# Side-chain swaps in a minibinder against the ferric uptake regulation protein

This site on the bacterial ferric uptake regulation protein poses a mixed chemical problem. Nonpolar side chains lie among charged residues and loop backbone, so a binder must cover greasy surface without stranding polar groups. All structures and outcomes here were computed, and none was tested experimentally.

Target sequence: MKTTAAHPFVRLFGRYLRDQGFPMTQQRASVADVVFGSDEHLSVEEIEGCLRARGERIGKATIYRTLDLLVRSKLVDEHDFGEGFKRYEHRLSRQPVHEHLICLSCGKVTEFHSREIVRLEARVAREHGFRPSRHKLEIYGLCADCRQSGERLDDEGLTCPIETI

Starting binder: SRRERIREILREYLRQLRFYREVLDEILEEYKEEQRRRGSPNAERNIREFERAKERAWEFLVERFRERFEEEVERQ

The two are predicted to dock like this:
């Protein structure tokens, strides 16, 4: 264990595991450390790659099992962006990011924040007499790289209202 | 009934969230003891950084639990 010993979520996860009757093994700690230390939505392949870059060879079965425990603990979120695999997110080092652009071709997820969208949503809620608690926003399409390589969407003939503005 | 199921879901989420709050407070105190026992020249700075991380962790947990609760309620 090393530079992330100050990160409270690795310690918190260990306590959750103990409470649930599971040991906090070094392998589980390493997987958790990668996820808690990232500001991005990570796939299992990306997590394995990060571990390998640290000199740790942890099998995918262990990674999957640890991620399942992390999701059950509610410390990590599991996302399915239609890529055929899942991504895992923890944003405890910075402010939460609620807005995502998702590439339907390659699965790239870009996080953003817009005060203007928040302001518009607040106005809409007020107009309907609604008291908002929070929001999520996902915009699906093609990232710049996929557009430049000639990829296109399967929804031929559909026009998104955002495109016409 | 749907209301009874929602109350049960809320109670479980609040129990887990309260557990995490208690554990975070315990973890901070343990960290303080470790830093001071070791006599690190950076002990007080490390403690302040850890306390800030704990506060952000708590804020994030509350938001995440609210989101998960709402999603589960919608499935009811």
């Amino acid at each position: 264990m090393k530079t992330t010993a100050a990160h409270p979520f690795v310690r918190l996860f260990g306590r959750y595991l103990r409470d649930q009757g599971f040991p906090m093994t070094q392998q589980r700690a390493s997987v958790a450390d990668v996820v808690f230390g990232s500001d991005e939505h990570l796939s299992v392949e990306e997590i394995e790659g990060c571990l390998r870059a640290r000199g740790e060879r942890i099998g995918k079965a262990t990674i999957y099992r640890t991620l399942d425990l992390l999701v059950r603990s509610k410390l990590v979120d599991e996302h399915d962006f239609g890529e055929g695999f899942k991504r895992y997110e923890h944003r405890l080092s910075r402010q939460p990011v609620h807005e995502h652009l998702i590439c339907l071709s390659c699965g790239k997820v870009t996080e953003f924040h817009s005060r203007e969208i928040v302001r518009l949503e607040a106005r809409v809620a007020r107009e309907h007499g609604f008291r908002p608690s929070r929001h999520k926003l996902e915009i699906y399409g093609l990232c710049a790289d996929c557009r430049q390589s000639g990829e296109r969407l399967d929804d031929e003939g559909l026009t998104c209202p955002i495109e016409t503005i | 009934s749907r209301r009874e199921r929602i109350r049960e879901i809320l109670r479980e989420y609040l129990r887990q969230l309260r557990f995490y709050r208690e554990v975070l407070d315990e973890i901070l105190e343990e960290y303080k003891e470790e830093q001071r026992r070791r006599g690190s020249p950076n002990a007080e700075r490390n403690i302040r950084e850890f306390e800030r991380a704990k506060e952000r962790a708590w804020e994030f947990l509350v938001e995440r639990f609210r989101e998960r609760f709402e999603e589960e309620v919608e499935r009811q």

The 76-residue binder met the target with two helices. Each variant was made from, and compared with, the best design so far, called the template. All swaps were in the binder.

## R66A

R66, on helix 2, grazed target S133 and R134. With R66A introduced, the complex was predicted to be about as tight. Alanine made no lasting contact, suggesting that the arginine had contributed little.

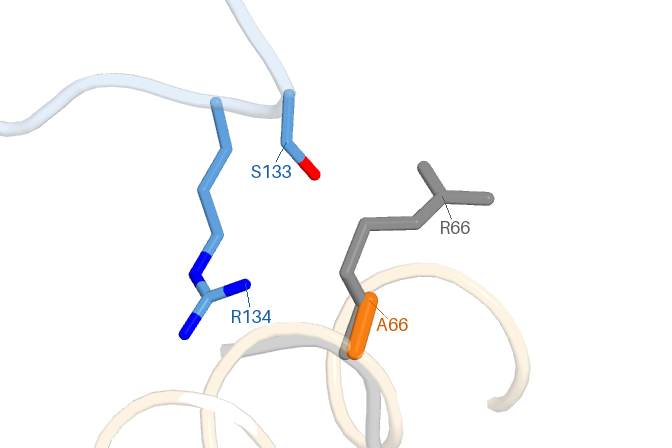
R66A near target S133 and R134; in close-ups, old side chains are gray, new ones orange and target residues blue. Here and below, any dashes link polar atoms that lie close in one sampled model; the discussion ignores those that don't recur across predictions.

## E34R and F65R

E34, on helix 1, had no stable contact, while F65, on helix 2, lay against target K74. Against the template, this variant lost on predicted affinity. The binder adopted a different pose, with R34 brushing target D19 and Q20. R65 hydrogen-bonded to the backbone of target R94 but sat near its positive charge, a possible source of repulsion.

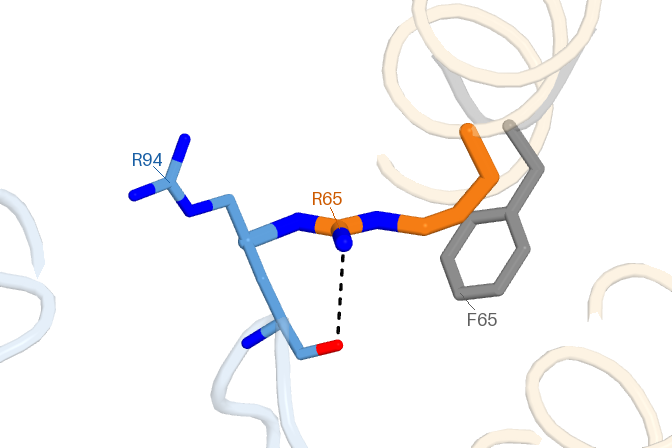
F65R with target R94, the old binder overlaid on the new pose.

## Y20F and R56F

Y20, on helix 1, nestled against target L12, Y16 and L75 and hydrogen-bonded to the S73 backbone. R56, on helix 2, was free. According to the model, the pair likely diminished binding. F56 reached target R94 and Q95. F20 kept the packing but lacked the hydrogen-bonding hydroxyl, and binder Y13 and Q16 lost their hold on target K74. Loosening around this loop may explain the decline.

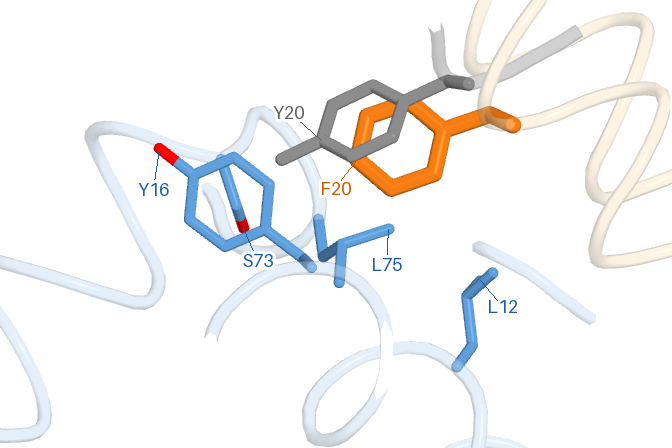
Y20F with target L12, Y16, S73 and L75.

## Q16L and F60N

Q16, on helix 1, hydrogen-bonded to target K74 and the S73 backbone. F60, on helix 2, rested on target H90 and R91. Predicted affinity improved, and this variant became the template. L16 packed against target Y16 and K74, N60 hydrogen-bonded to the backbone of target R91, L92 and R94, and binder E67 gained a salt bridge to R91. An amide, both donor and acceptor, plausibly suited the loop, although either swap could have driven the gain.

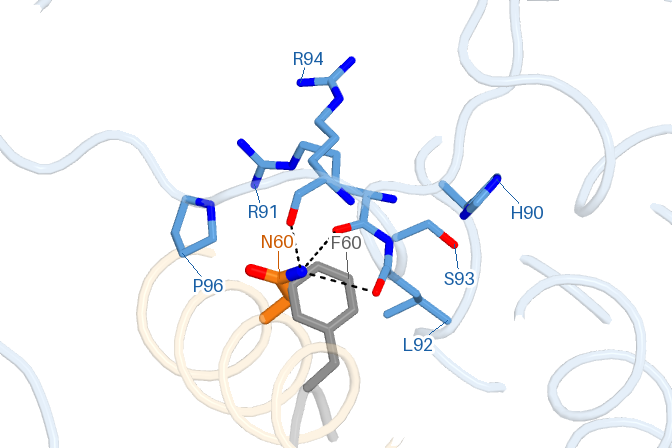
F60N with the target loop around R91, L92 and R94.

## Y20Q and F50N

Y20 filled its site by target L12, Y16 and L75, and F50, on helix 2, covered target P8. With both swaps, the modelled complex was far weaker. No reliable pose emerged, perhaps because two aromatic rings had given way to amides poorly suited to nonpolar surface.

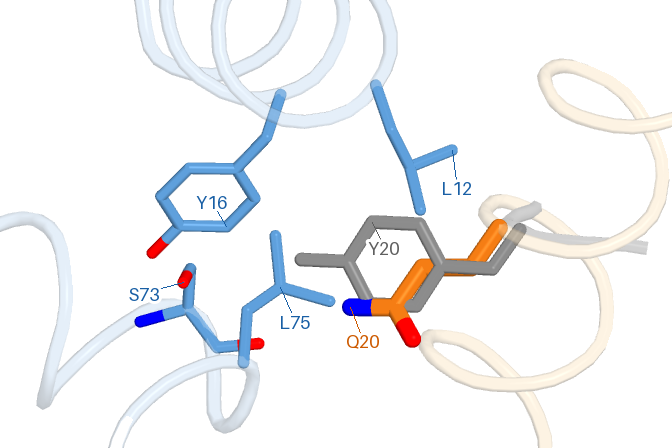
Y20Q overlaid on the earlier pose, with target L12, Y16, S73 and L75.

## A53F

A53, on helix 2, made no stable contact. This variant beat the template on predicted affinity and replaced it. F53 packed onto target P8 and F9, probably burying nonpolar surface beyond alanine's reach and outweighing the lost salt bridge between binder E30 and target R15.

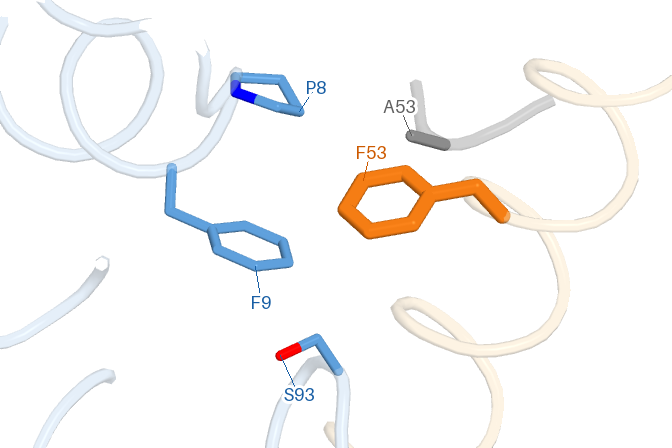
A53F with target P8, F9 and S93.

## Y20D and R68N

Y20 retained its packing and its bond to target S73. R68, on helix 2, engaged target K74 and formed a salt bridge with D77. The model indicated that these swaps likely diminished binding greatly, and gave no dependable pose. Aspartate would be costly to bury beside leucines, and asparagine could not preserve the salt bridge.

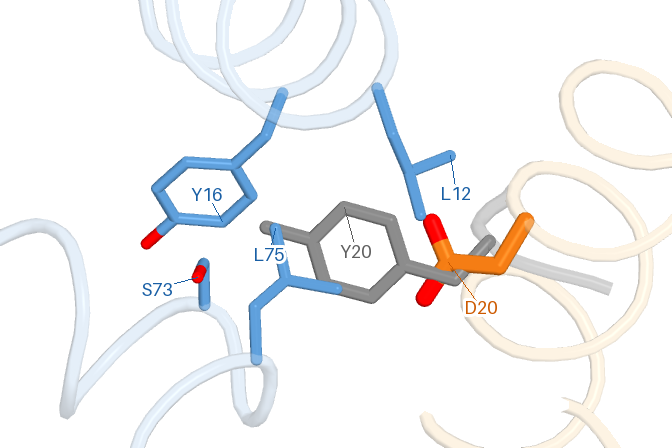
Y20D with target L12, Y16, S73 and L75.

## Y20L and N60E

Y20 held the target's S73 backbone, and N60 that of R91, L92 and R94. Predicted affinity was severely compromised, and the pose was uncertain. Both backbone attachments were probably disrupted, since neither leucine nor charged glutamate has a side-chain hydrogen-bond donor.

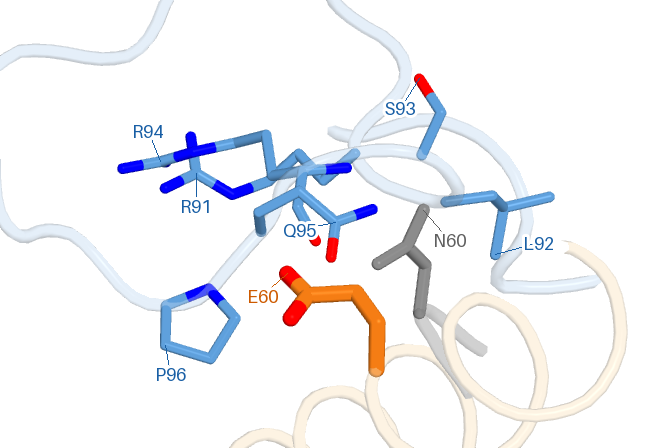
N60E with the target loop from R91 to P96.

## Y20V and E59Q

Y20 contacted target L12, Y16, S73 and L75, whereas E59, on helix 2, had no steady partner. With these swaps, the complex was predicted to be much weaker. The binder could not be placed confidently. The likelier cause was valine, too short to fill the tyrosine's space.

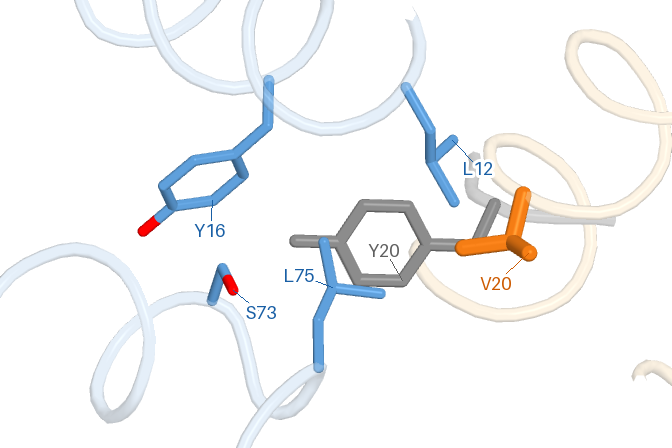
Y20V with target L12, Y16, S73 and L75.

## N60L

N60 hydrogen-bonded to the backbone of target R91, L92 and R94. Against the template, this variant lost heavily on predicted affinity. L60 packed against target L92 and P96 but could not form those bonds, and binder R68 released target K74. Nonpolar contact apparently could not replace the amide's grip.

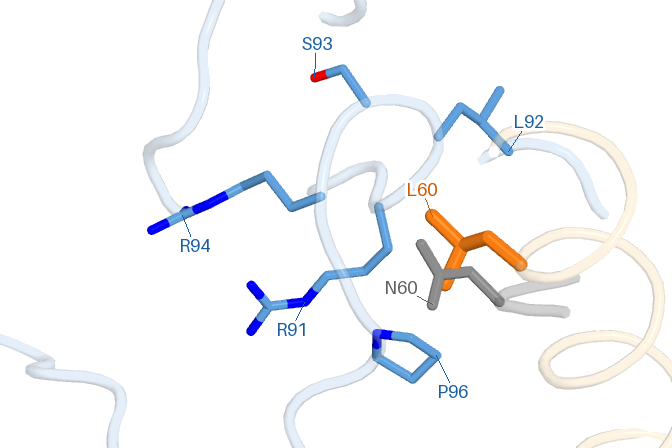
N60L with target R91, L92, R94 and P96.

## L24V and V62F

L24, on helix 1, rested on target L12, and V62, on helix 2, had no lasting contact. By the model's account, the pair likely reduced binding. The pose shifted, V24 only skimmed L12, and F62 found no partner. Binder V23 also left L12 and F53 left target P8, suggesting looser nonpolar packing.

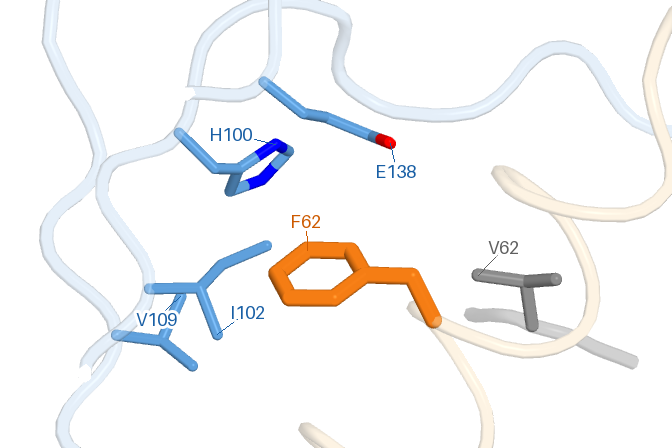
V62F with target H100, I102, V109 and E138, the old binder overlaid on the new pose.

## L24V and R56Q

L24 contacted target L12, while R56 brushed the target loop from L92 to Q95. Predicted affinity was compromised. V24 still reached L12, and Q56 hydrogen-bonded to the backbone of target S93. These contacts did not explain the loss, though valine, which favors helices less than leucine, was common to this variant and the last.

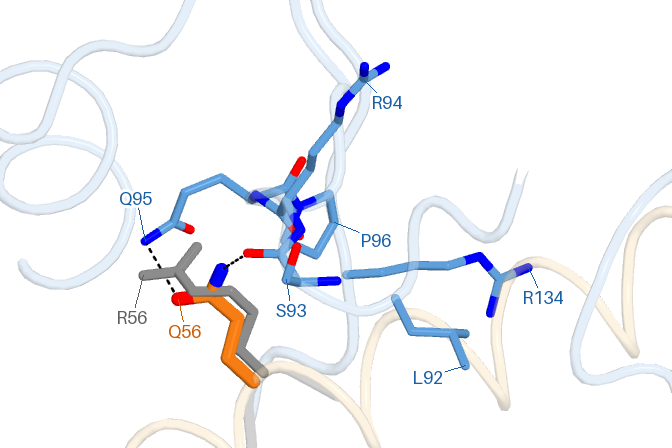
R56Q with the target loop from L92 to P96.

## I27N and R64K

I27, on helix 1, lay against target R11. R64, on helix 2, paired with target D77 but sat near the like-charged R91. With both swaps, the modelled complex was about as tight. N27 made only glancing contacts. K64 kept the salt bridge and bonded to the backbone of target K74, L75 and H90, while binder N60 and R68 lost backbone bonds. Gains and losses may have cancelled.

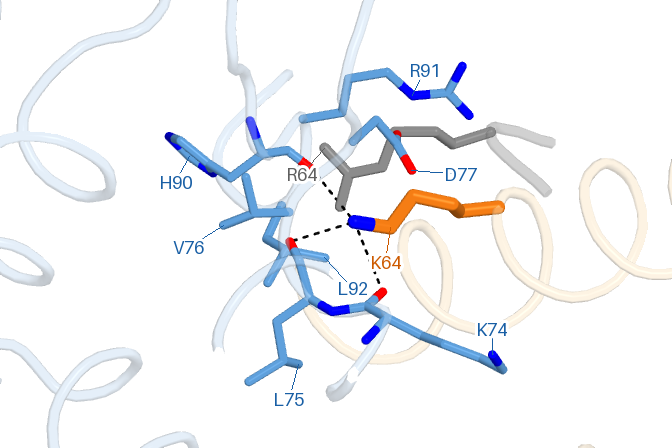
R64K with target K74, L75, D77, H90 and R91.

## L61W and E63N

On helix 2, L61 touched target L92 and E63 was free. This variant fell far behind the template on predicted affinity. W61 contacted target F9, L12, L75 and L92, and N63 reached P96, but the pose shifted and binder L24 left L12. The bulky indole may have pushed the binder out of position.

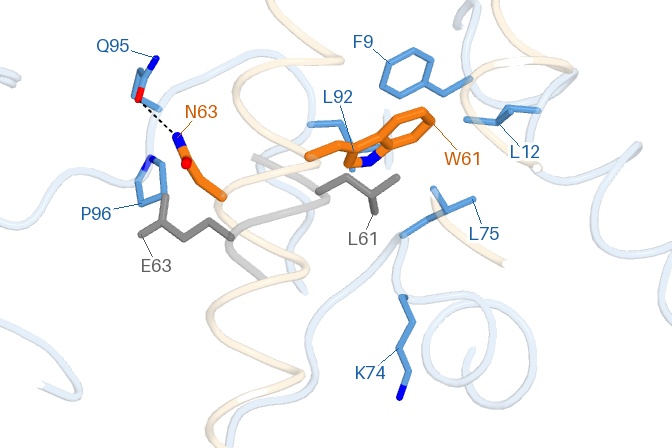
L61W and E63N with target F9, L12, L75, L92 and P96.

## Y13L and V23Y

On helix 1, Y13 leaned on target K74, and V23 on target L12 and R15. The model suggested that binding was greatly diminished. In a shifted pose, L13 had no stable contact and Y23 touched only R15. Leucine may have been too short, or tyrosine too large.

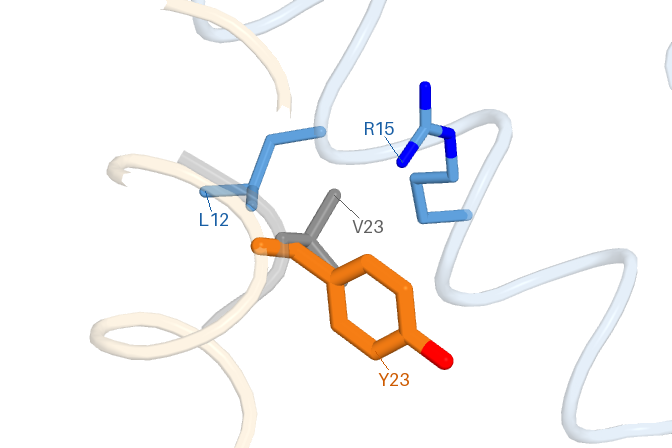
V23Y with target L12 and R15, the old binder overlaid on the new pose.

## R64F and R68K

Both arginines formed salt bridges with target D77, with R64 also near target R91 and R68 holding K74. Predicted affinity improved, and this variant became the template. F64 packed against target K74, V76, D77 and R91, while K68 kept only the salt bridge. The ring plausibly added packing and relieved repulsion from R91, though neither swap was tried alone.

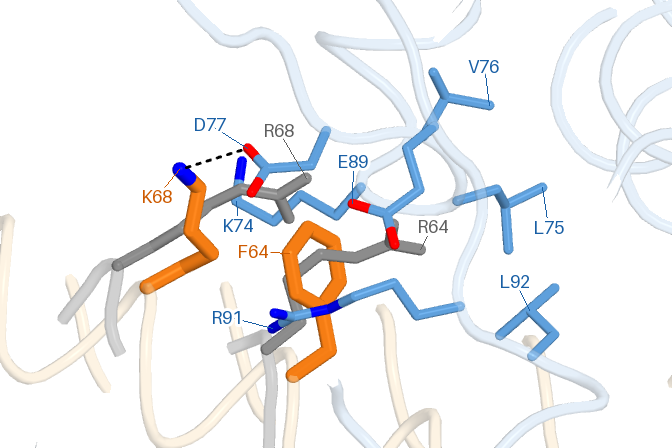
R64F and R68K with target K74, V76, D77 and R91.

## E67R

E67, on helix 2, formed a salt bridge with target R91. With E67R introduced, the complex was predicted to be weaker. R67 put a positive charge beside R91, presumably turning attraction into repulsion.

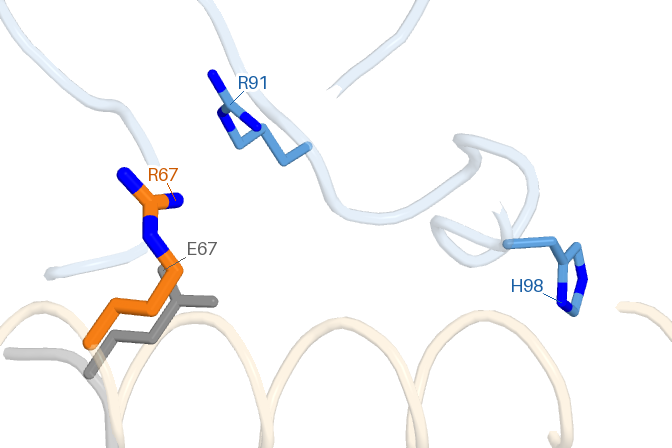
E67R with target R91 and H98.

## R66A and E74R

Neither R66 nor E74, both on the binder's helix 2, had a steady partner. This variant roughly tied on predicted affinity, so the template stayed. The new side chains were equally unengaged, consistent with positions outside the interface.

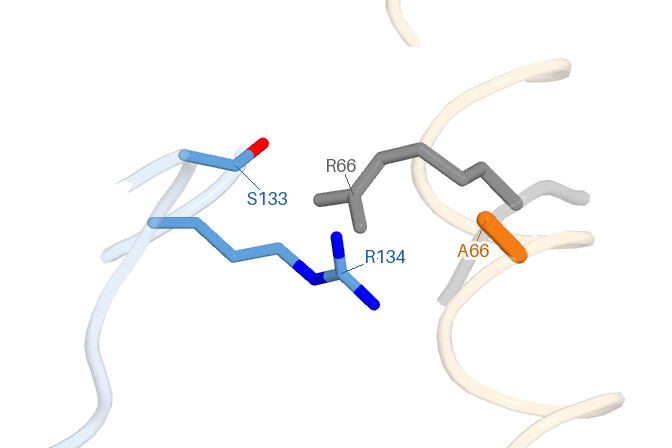
R66A near target S133 and R134.

## The final design

The best design carried Q16L, A53F, F60N, R64F and R68K. Its interface was modelled with confidence, and it was predicted to bind far better than the starting binder.

Final binder: SRRERIREILREYLRLLRFYREVLDEILEEYKEEQRRRGSPNAERNIREFERFKERAWENLVEFFREKFEEEVERQ

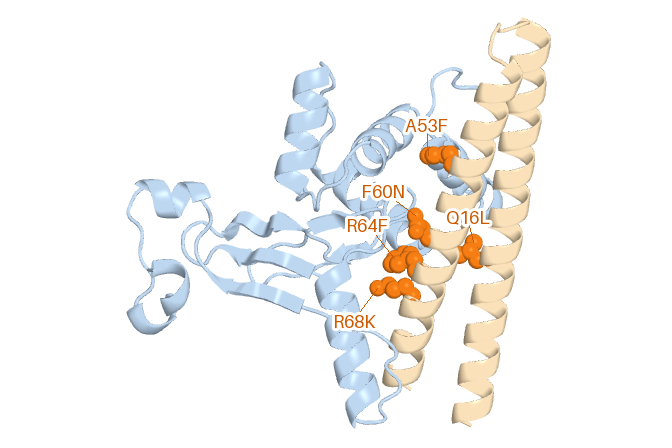
The final complex, with the target pale blue, the binder pale orange and changed side chains as orange spheres.

## What the predictions favor

The predictions favored a nonpolar core flanked by hydrogen bonds to target backbone. Tyrosine at binder position 20 supplied both, covering target L12, Y16 and L75 while bonding to S73. Every replacement fared worse, although each came with another swap. Asparagine suited binder position 60, facing the target's R91 loop, far better than leucine.

The best design placed phenylalanines at binder positions 50 and 53 over target P8 and F9, and at 64 and 65 beside target K74. It kept binder Y13 on K74, used L16 and F19 against target Y16, and retained modest aliphatic side chains at 23, 24 and 61. At the rim, binder E26, E30, E67 and K68 complemented target R15, R11, R91 and D77, respectively.

The predictions argued against a positive charge at binder position 67 and against stripping the hydrogen-bonding groups from 20 or 60. Less certainly, they disfavored bulky rings at 23 or 61, valine at 24 and arginine at 65.